# Mutating a minibinder against a bacterial DUF1203 protein

The target is a bacterial DUF1203 domain-containing protein.

Target sequence: MKHNFQIKGIDRANIEHLFQLDEAELAQLDAVKMMVDHKPGFPCRVSLQDAEIGEEVLLFSYDHLKVASPYKGHSPVFVRQNATTAQPQINEVPVMLRHRLLSVRAFDEQAMMQTARTVKGEQLEDTIDELFDDAQIQFLQVHNAGPGCYNCAVERV

Starting minibinder: MSKEEFIKSALRMLKRFVEFLEELPPDDPEVEGLARGIRSVYNILEKHREELSEEQKREVKRFMKRYDRAIRRRR

Predicted complex (target, then binder):
């Protein structure tokens, strides 16, 4: 592996305020609370782990690319009420991602998408290393395959 | 927040989640979770049915038909 990377979930601090809101306040922010009734099916983007049956989660539109770019975007994401921010090690891929078909989107310094790859999650480490061979690529975003939901960001380290 | 603003927010949420569901690949692992979210928003709107205008009721019905079609395509 020629390049070091780190996968980043959503920092709980950025969305922690949502858990204090009632149903009407959440609706104003395009969010809804629900109980988890099956597993897998509610992958948390804060902990980068699937929620457990009986937990509360929020579903909301997360702005995963907040920049002045034609690629700015948002995606529905689940977040567990009691999630702790994931802290993957350098070059570590969370188990949640390894079992999925993924769309890996590569962006330059101006957040312009340069390329995208569809890969099995077990190939994600090698895919990240190959994409970072191009010095123009500054960061990656990982979605489920196709126009699927946002999972996480990948930074160079 | 007024009830009118709350209802508009719930309708916006319903629209956004249904539109996203329609774009997901048939085998996306999050289809069931998103479907649960859509039904949760629908339940909110049903609790306030008497406060919806006739146009808003038609809008809910239209998006729930789209939701049903999108779900059937994945079975």
């Amino acid at each position: 592996m020629k390049h070091n990377f780190q996968i980043k979930g959503i920092d709980r601090a950025n969305i922690e305020h949502l858990f204090q809101l009632d149903e009407a306040e959440l609706a104003q922010l395009d969010a809804v609370k629900m109980m988890v009734d099956h597993k897998p099916g509610f992958p948390c983007r804060v902990s980068l782990q699937d929620a457990e049956i009986g937990e509360e989660v929020l579903l909301f539109s997360y702005d995963h690319l907040k920049v002045a770019s034609p690629y700015k975007g948002h995606s529905p994401v689940f977040v567990r009420q009691n999630a702790t921010t994931a802290q993957p090690q350098i070059n570590e891929v969370p188990v949640m991602l390894r079992h999925r078909l993924l769309s890996v989107r590569a962006f330059d310094e101006q957040a312009m998408m340069q390329t995208a790859r569809t890969v099995k999650g077990e190939q994600l480490e090698d895919t990240i290393d190959e994409l970072f061979d191009d010095a123009q690529i500054q960061f990656l975003q990982v979605h489920n395959a196709g126009p699927g939901c946002y999972n996480c960001a990948v930074e160079r380290v | 927040m007024s009830k009118e603003e709350f209802i508009k927010s719930a309708l916006r949420m319903l629209k956004r989640f249904v539109e996203f569901l329609e774009e997901l690949p048939p085998d996306d692992p999050e289809v069931e979770g998103l479907a649960r979210g859509i039904r949760s928003v629908y339940n909110i709107l049903e609790k306030h049915r008497e406060e919806l205008s006739e146009e808003q009721k038609r809008e809910v019905k239209r998006f729930m038909k789209r939701y049903d079609r999108a779900i059937r395509r994945r079975r």

Every structure and binding outcome here is computed, and none has been measured in an experiment.

## Round 1: F20M, P25A and G37R

Binder F20, in helix 1, rests on target P76, G148 and C149, and the loop residue P25 meets target P147. G37, in helix 2, grazes target V32, M34 and L59. With all three mutated, predicted binding is far weaker, and the starting sequence remains the working design.

The variant cannot be placed reliably on the target. Arginine may be too bulky for the glycine's space, but the three effects cannot be separated.

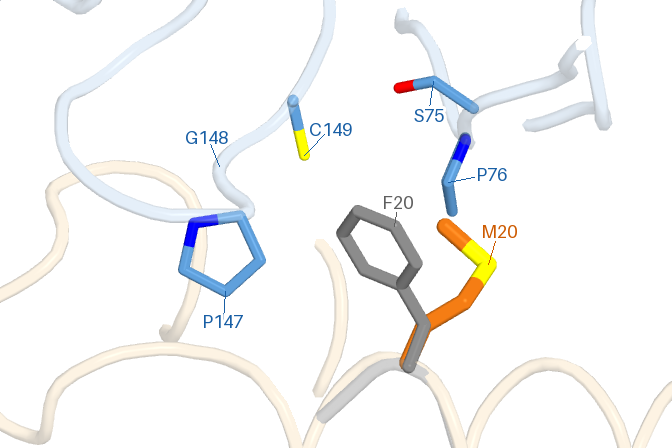
F20M overlaid on the earlier pose, with the old side chain gray, the new one orange and target S75, P76, P147, G148 and C149 blue. These views use one predicted model apiece and draw its polar contacts as dashes; the text counts only contacts that most of the models share.

## Round 2: M13A

M13, in binder helix 1, nestles among target A27, D30, A31 and V32. Trimming it to alanine brings a large predicted loss, so methionine stays.

No dependable bound arrangement emerges. The long nonpolar side chain probably anchors the helix by filling space that a methyl group cannot reach.

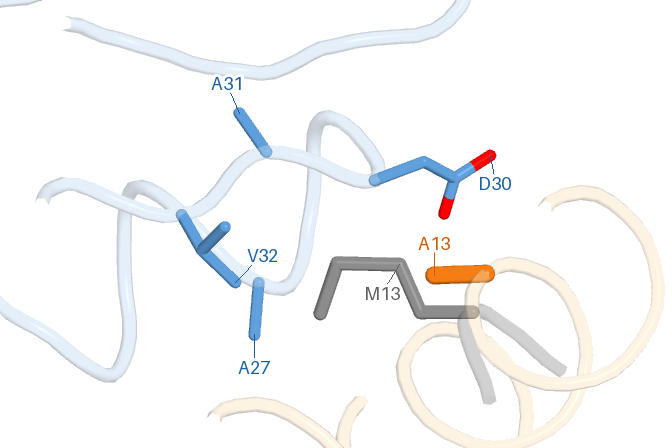
M13A beside target A27, D30, A31 and V32.

## Round 3: F6M

Earlier in helix 1, binder F6 lies against A24 and A27 on a target helix. The methionine variant is predicted to bind better and becomes the working design.

M6 touches the same alanines, while binder S9 shifts from target A27 to Q28 and hydrogen-bonds to its backbone. A flexible chain may let the helices settle together more comfortably than a rigid ring does.

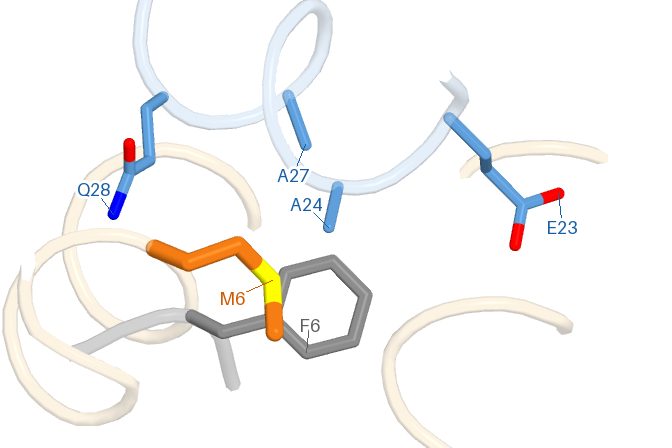
F6M with target E23, A24, A27 and Q28.

## Round 4: D28T

Binder D28, in the loop before helix 2, only brushes target N144, G148 and C149. Threonine here is predicted to be very harmful and is dropped.

T28 has no lasting target contact, and binder E30 loses target C149, although new contacts appear with target M34, P40 and P147. These shifts hardly explain so large a loss. Perhaps aspartate supports the loop's shape, as it often does just before a helix.

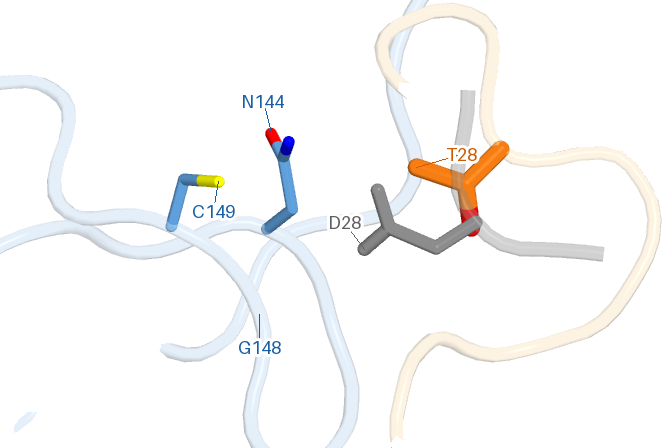
D28T near target N144, G148 and C149.

## Round 5: M1P

The binder's first residue, M1, touches target E25 and Q28. With proline, predicted binding is essentially unchanged, and the working design keeps methionine.

P1 holds only the contact with target Q28, which suggests that a long side chain adds little at this tip.

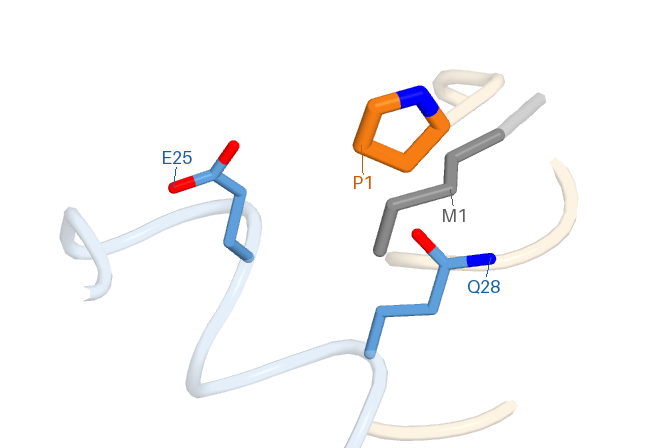
M1P alongside target E25 and Q28.

## Round 6: R36S

From helix 2, binder R36 forms a salt bridge with target D37 and a hydrogen bond to the backbone of target M35. Serine is predicted to be harmless, though it is not adopted.

S36 gives up both links and touches target F42. The arginine's polar bonds may be worth little more than the bonds to water they replace.

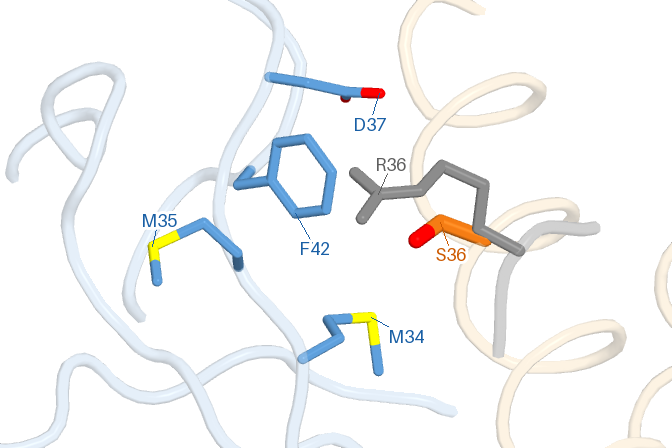
R36S among target M34, M35, D37 and F42.

## Round 7: E23I

Binder E23, in helix 1, skims target P147. Isoleucine leaves the modelled interface about as good as before, so glutamate stays.

I23 sits more firmly on that proline, but the patch is apparently too small or exposed to reward a nonpolar partner.

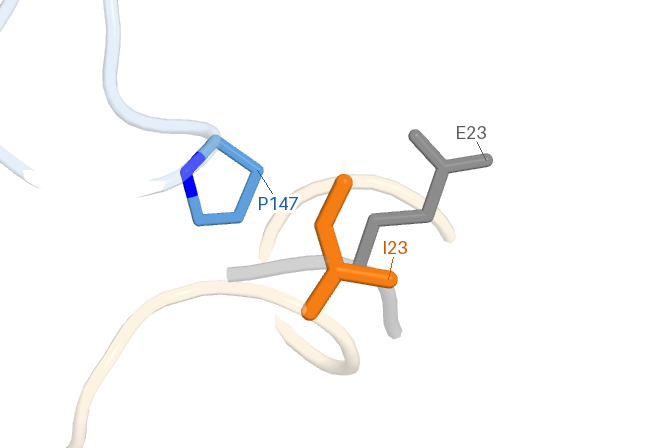
Binder mutation E23I next to target P147.

## Round 8: K47Y

K47, in binder helix 2, makes a salt bridge with the target's E23. The tyrosine variant is predicted to bind worse and is set aside.

Y47 finds no stable partner. Losing the charge pair is the likely cost, and new contacts elsewhere, with target D30 and F78, do not make up for it.

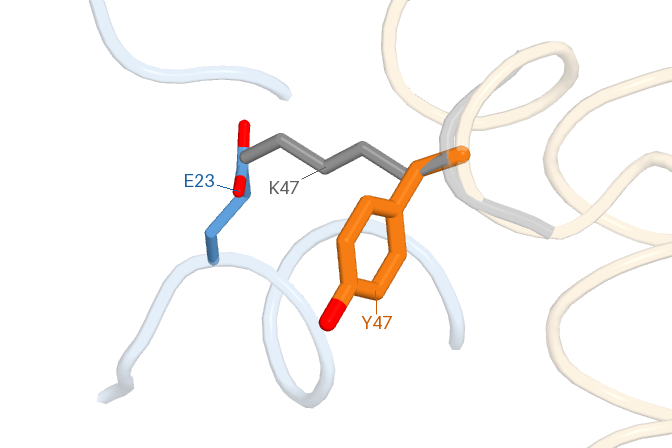
K47Y and target E23.

## Round 9: R16L, F17M and S40T

In binder helix 1, R16 lightly touches target S61 and H74, while F17 presses on target L59, F60 and P76. S40, in helix 2, just reaches target V32. Together the mutations give neither a predicted gain nor a loss, and the working design stands.

L16 settles on target S61, H74 and P76, and T40 on target V32, but M17 retains only target L59. Binder M13 also loses target A27 and A31, and binder S9 rearranges its hydrogen bonds. Added and lost packing may roughly cancel.

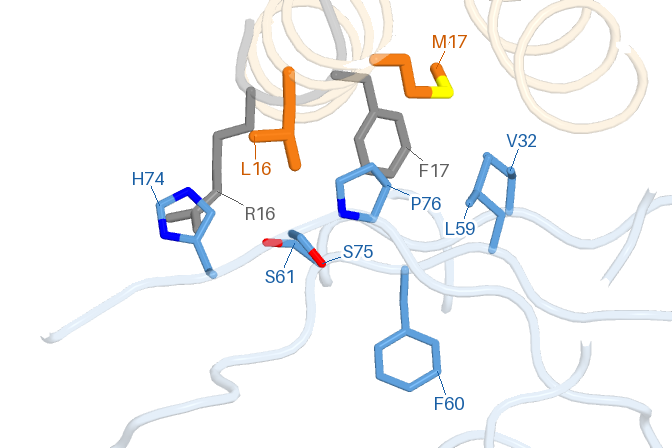
R16L and F17M with target V32, L59, F60, S61, H74 and P76.

## Round 10: E30I

Binder E30, early in helix 2, forms a salt bridge with target R45, hydrogen-bonds to target N144 and lies against target P43 and C149. With isoleucine, the modelled interface deteriorates sharply, and the mutation is discarded.

I30 keeps that packing and adds target F78, but it cannot make the polar bonds. This site seems to need the carboxylate more than extra nonpolar surface.

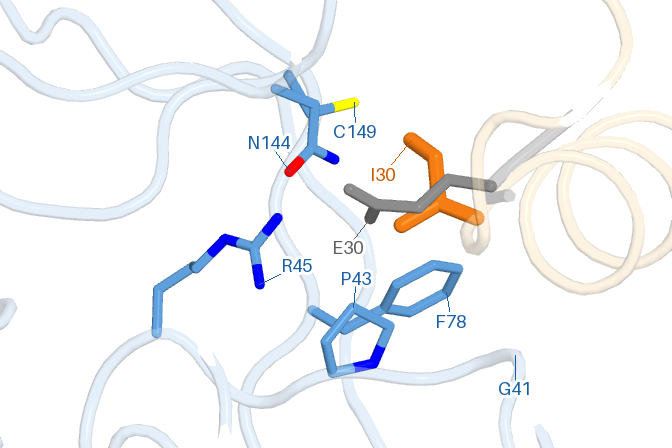
E30I amid target P43, R45, F78, N144 and C149.

## Round 11: S9G

S9, in binder helix 1, leans on target Q28 and hydrogen-bonds to its backbone. Predicted binding is stronger with glycine, which joins the working design.

G9 only grazes target A27 and D30, but binder E5 now meets target Q28, and binder R36 meets target M34. Removing the side chain may let the helix seat itself better, outweighing the lost hydrogen bond.

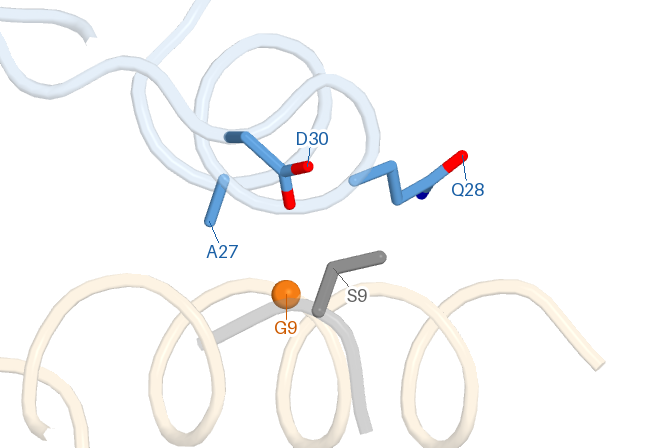
S9G near target A27, Q28 and D30.

## Round 12: M1P, R16L and F20A

In the working design, M1 now has no persistent target contact, R16 forms a salt bridge with target D30, and F20 covers target S75, P76, G148 and C149. The modelled interface improves, and all three mutations are carried forward.

P1 rests on target A24, E25 and Q28, L16 on target S61 and P76, and A20 on target P76 alone. Binder F17, E23 and P29 gain contacts with target V32, P147 and P40, respectively.

M1P alone and R16L in another combination changed little, so shrinking position 20 may help the leucine and its neighbours fit. No variant tests F20A alone, however, so the credit belongs to the set.

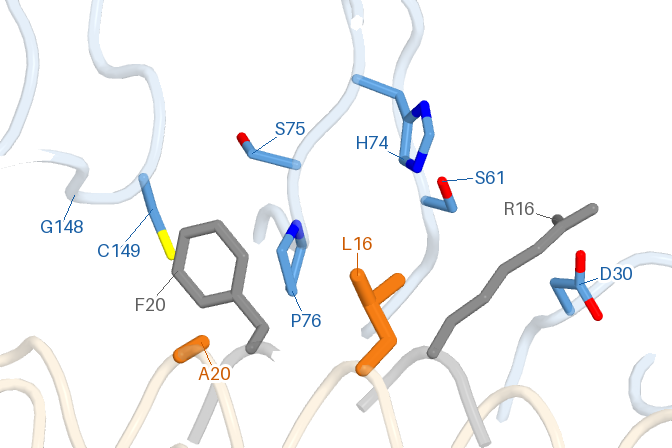
F20A and R16L with target D30, S61, S75, P76, G148 and C149.

## Round 13: L34W

Binder L34, in helix 2, makes glancing contact with target L59 and F78. Tryptophan produces a large predicted loss, so leucine is retained.

W34 reaches target L59, P76 and C149, but binder L16 loses target S61 and P76, and binder R12 loses its hydrogen bond to target Q28. The big ring probably wins its contacts by displacing helix 1.

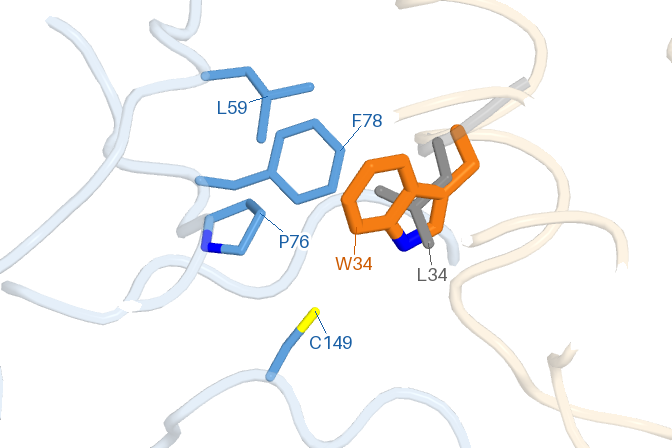
L34W beside target L59, P76, F78 and C149.

## Round 14: M13R

Binder M13 still sits among target A27, D30, A31 and V32. The arginine variant is predicted to bind far worse and is not kept.

R13 gains a salt bridge with target E23 and a hydrogen bond to the backbone of target A31, yet loses target V32. Binder P1, R12 and L16 also shed contacts. A charged tip appears to be a poor substitute for snug nonpolar packing here.

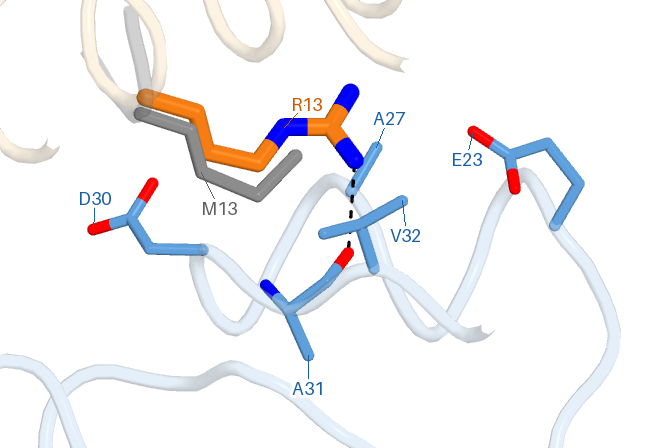
M13R with target E23, A27, D30, A31 and V32.

## Round 15: P1M, M13F and A70R

Binder P1 touches target A24, E25 and Q28, M13 occupies its patch around target A31, and A70, in helix 3, has no regular target partner. Predicted binding is much weaker, and the working design is unchanged.

M1 makes only faint contact, and R70 nothing lasting. F13 trades target A27 and V32 for F60 and S61. The ring may fit the methionine's site poorly, though the other mutations could share the blame.

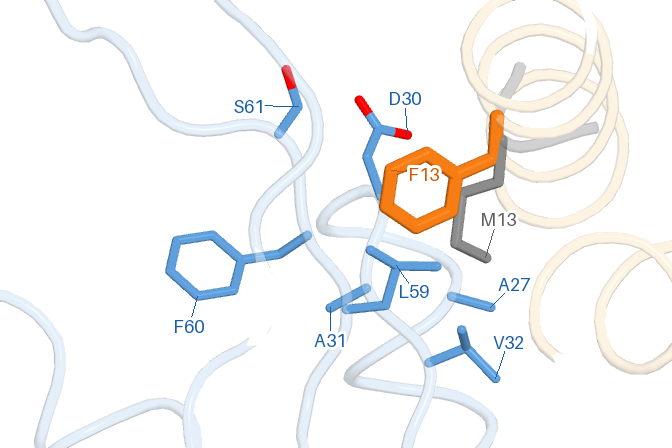
M13F among target A27, D30, A31, V32, F60 and S61.

## Round 16: M13F, E23K and E30L

Binder M13 contacts target A27, D30, A31 and V32, and binder E23 lies on target P147. Binder E30 now pairs with target R45 and R100 as well as bonding to target N144. This combination is predicted to be severely harmful and is rejected.

No trustworthy complex results. Disturbing positions 13 and 30 together plausibly loosens both helices, while the lysine's part is unknown.

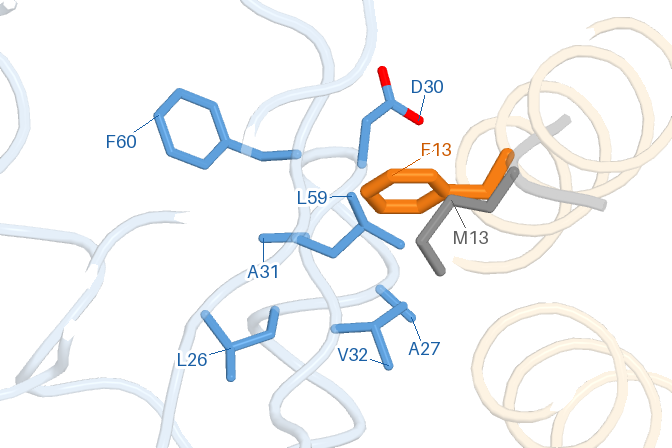
M13F with target L26, A27, D30, A31, V32, L59 and F60.

## Round 17: E32H

E32, in binder helix 2, rests against target H38. Histidine is predicted to bind about equally well, and glutamate remains.

H32 keeps the same contact, suggesting that it does not depend on a negative charge.

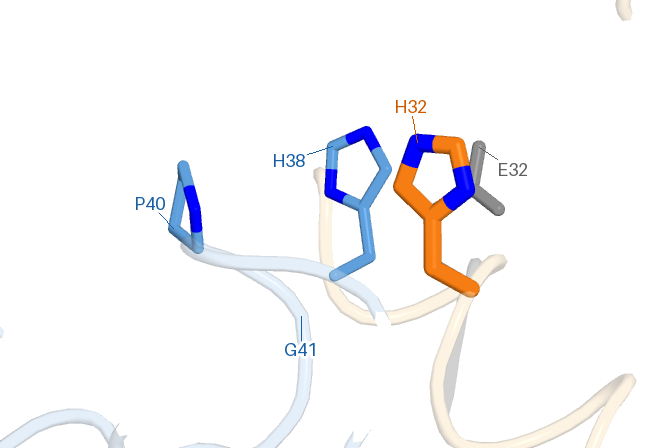
E32H near target H38, P40 and G41.

## Round 18: E23V, E32A and I44Y

Binder E23 touches target P147, binder E32 touches target H38, and I44, in binder helix 2, leans on the target's E23. The modelled interface deteriorates badly, so none of the mutations is kept.

V23 and A32 hold their partners, whereas Y44 loses its own, and binder P1 and R12 give up contacts. Since other substitutions at 23 and 32 were tolerated, tyrosine is the main suspect, though it is not tested alone.

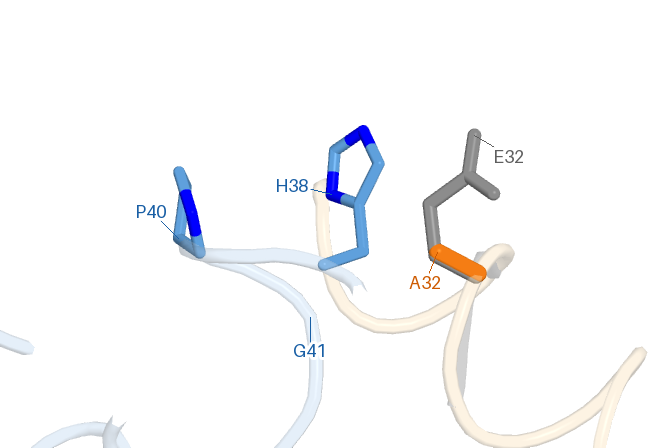
E32A beside target H38, P40 and G41.

## Round 19: E30L, G33F and R36N

Along binder helix 2, E30 bonds with target R45, R100 and N144, and G33 makes a backbone-to-backbone hydrogen bond with target G41. R36 touches target M34 and F42 and pairs with target D37. The result is a large predicted loss, and the working design stays.

The variant finds no convincing position on the target. Leucine removes the carboxylate, and phenylalanine may block the close backbone approach, but their shares are unresolved.

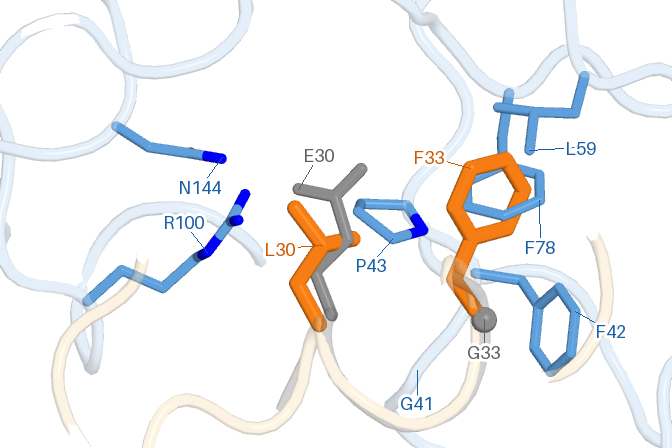
E30L and G33F overlaid on the earlier pose, with target G41, F42, P43, F78, R100 and N144.

## The final design

The best design comes from round 12 and carries M1P, F6M, S9G, R16L and F20A. It is predicted to bind far better than the starting minibinder.

Final sequence: PSKEEMIKGALRMLKLFVEALEELPPDDPEVEGLARGIRSVYNILEKHREELSEEQKREVKRFMKRYDRAIRRRR

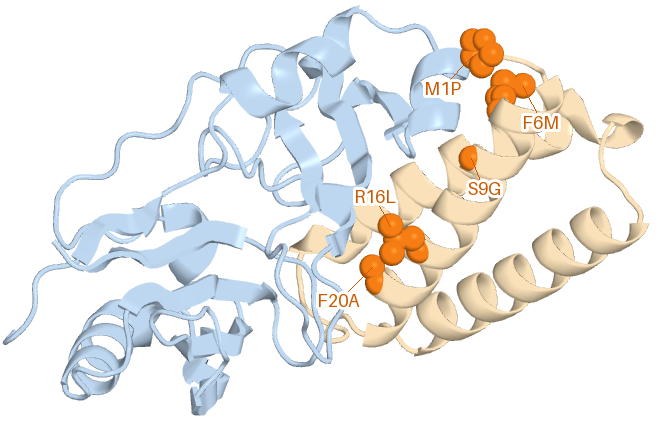
The final complex, with the target pale blue, the binder pale orange and the mutated side chains as orange spheres.

## What this target wants from a binder

The predictions favor two anchors. One is a flexible, nonpolar methionine at binder position 13, against target A27, D30, A31 and V32. The other is a glutamate at position 30, facing target R45, R100 and N144. A positive charge at position 47, opposite target E23, also appears to help.

Along binder helix 1, they favor a close fit with modest side chains: methionine at 6, glycine at 9, and leucine at 16 with alanine at 20 around target P76, the last two adopted together with proline at 1. Binder positions 23, 32 and 36 each tolerate the single substitution tried.

The modelled results argue against shortening or charging binder M13, making E30 nonpolar, replacing D28 with threonine or putting tryptophan at 34. Extra contacts at one position bring no predicted gain when they cost an anchor its chemistry or unseat a neighbouring helix.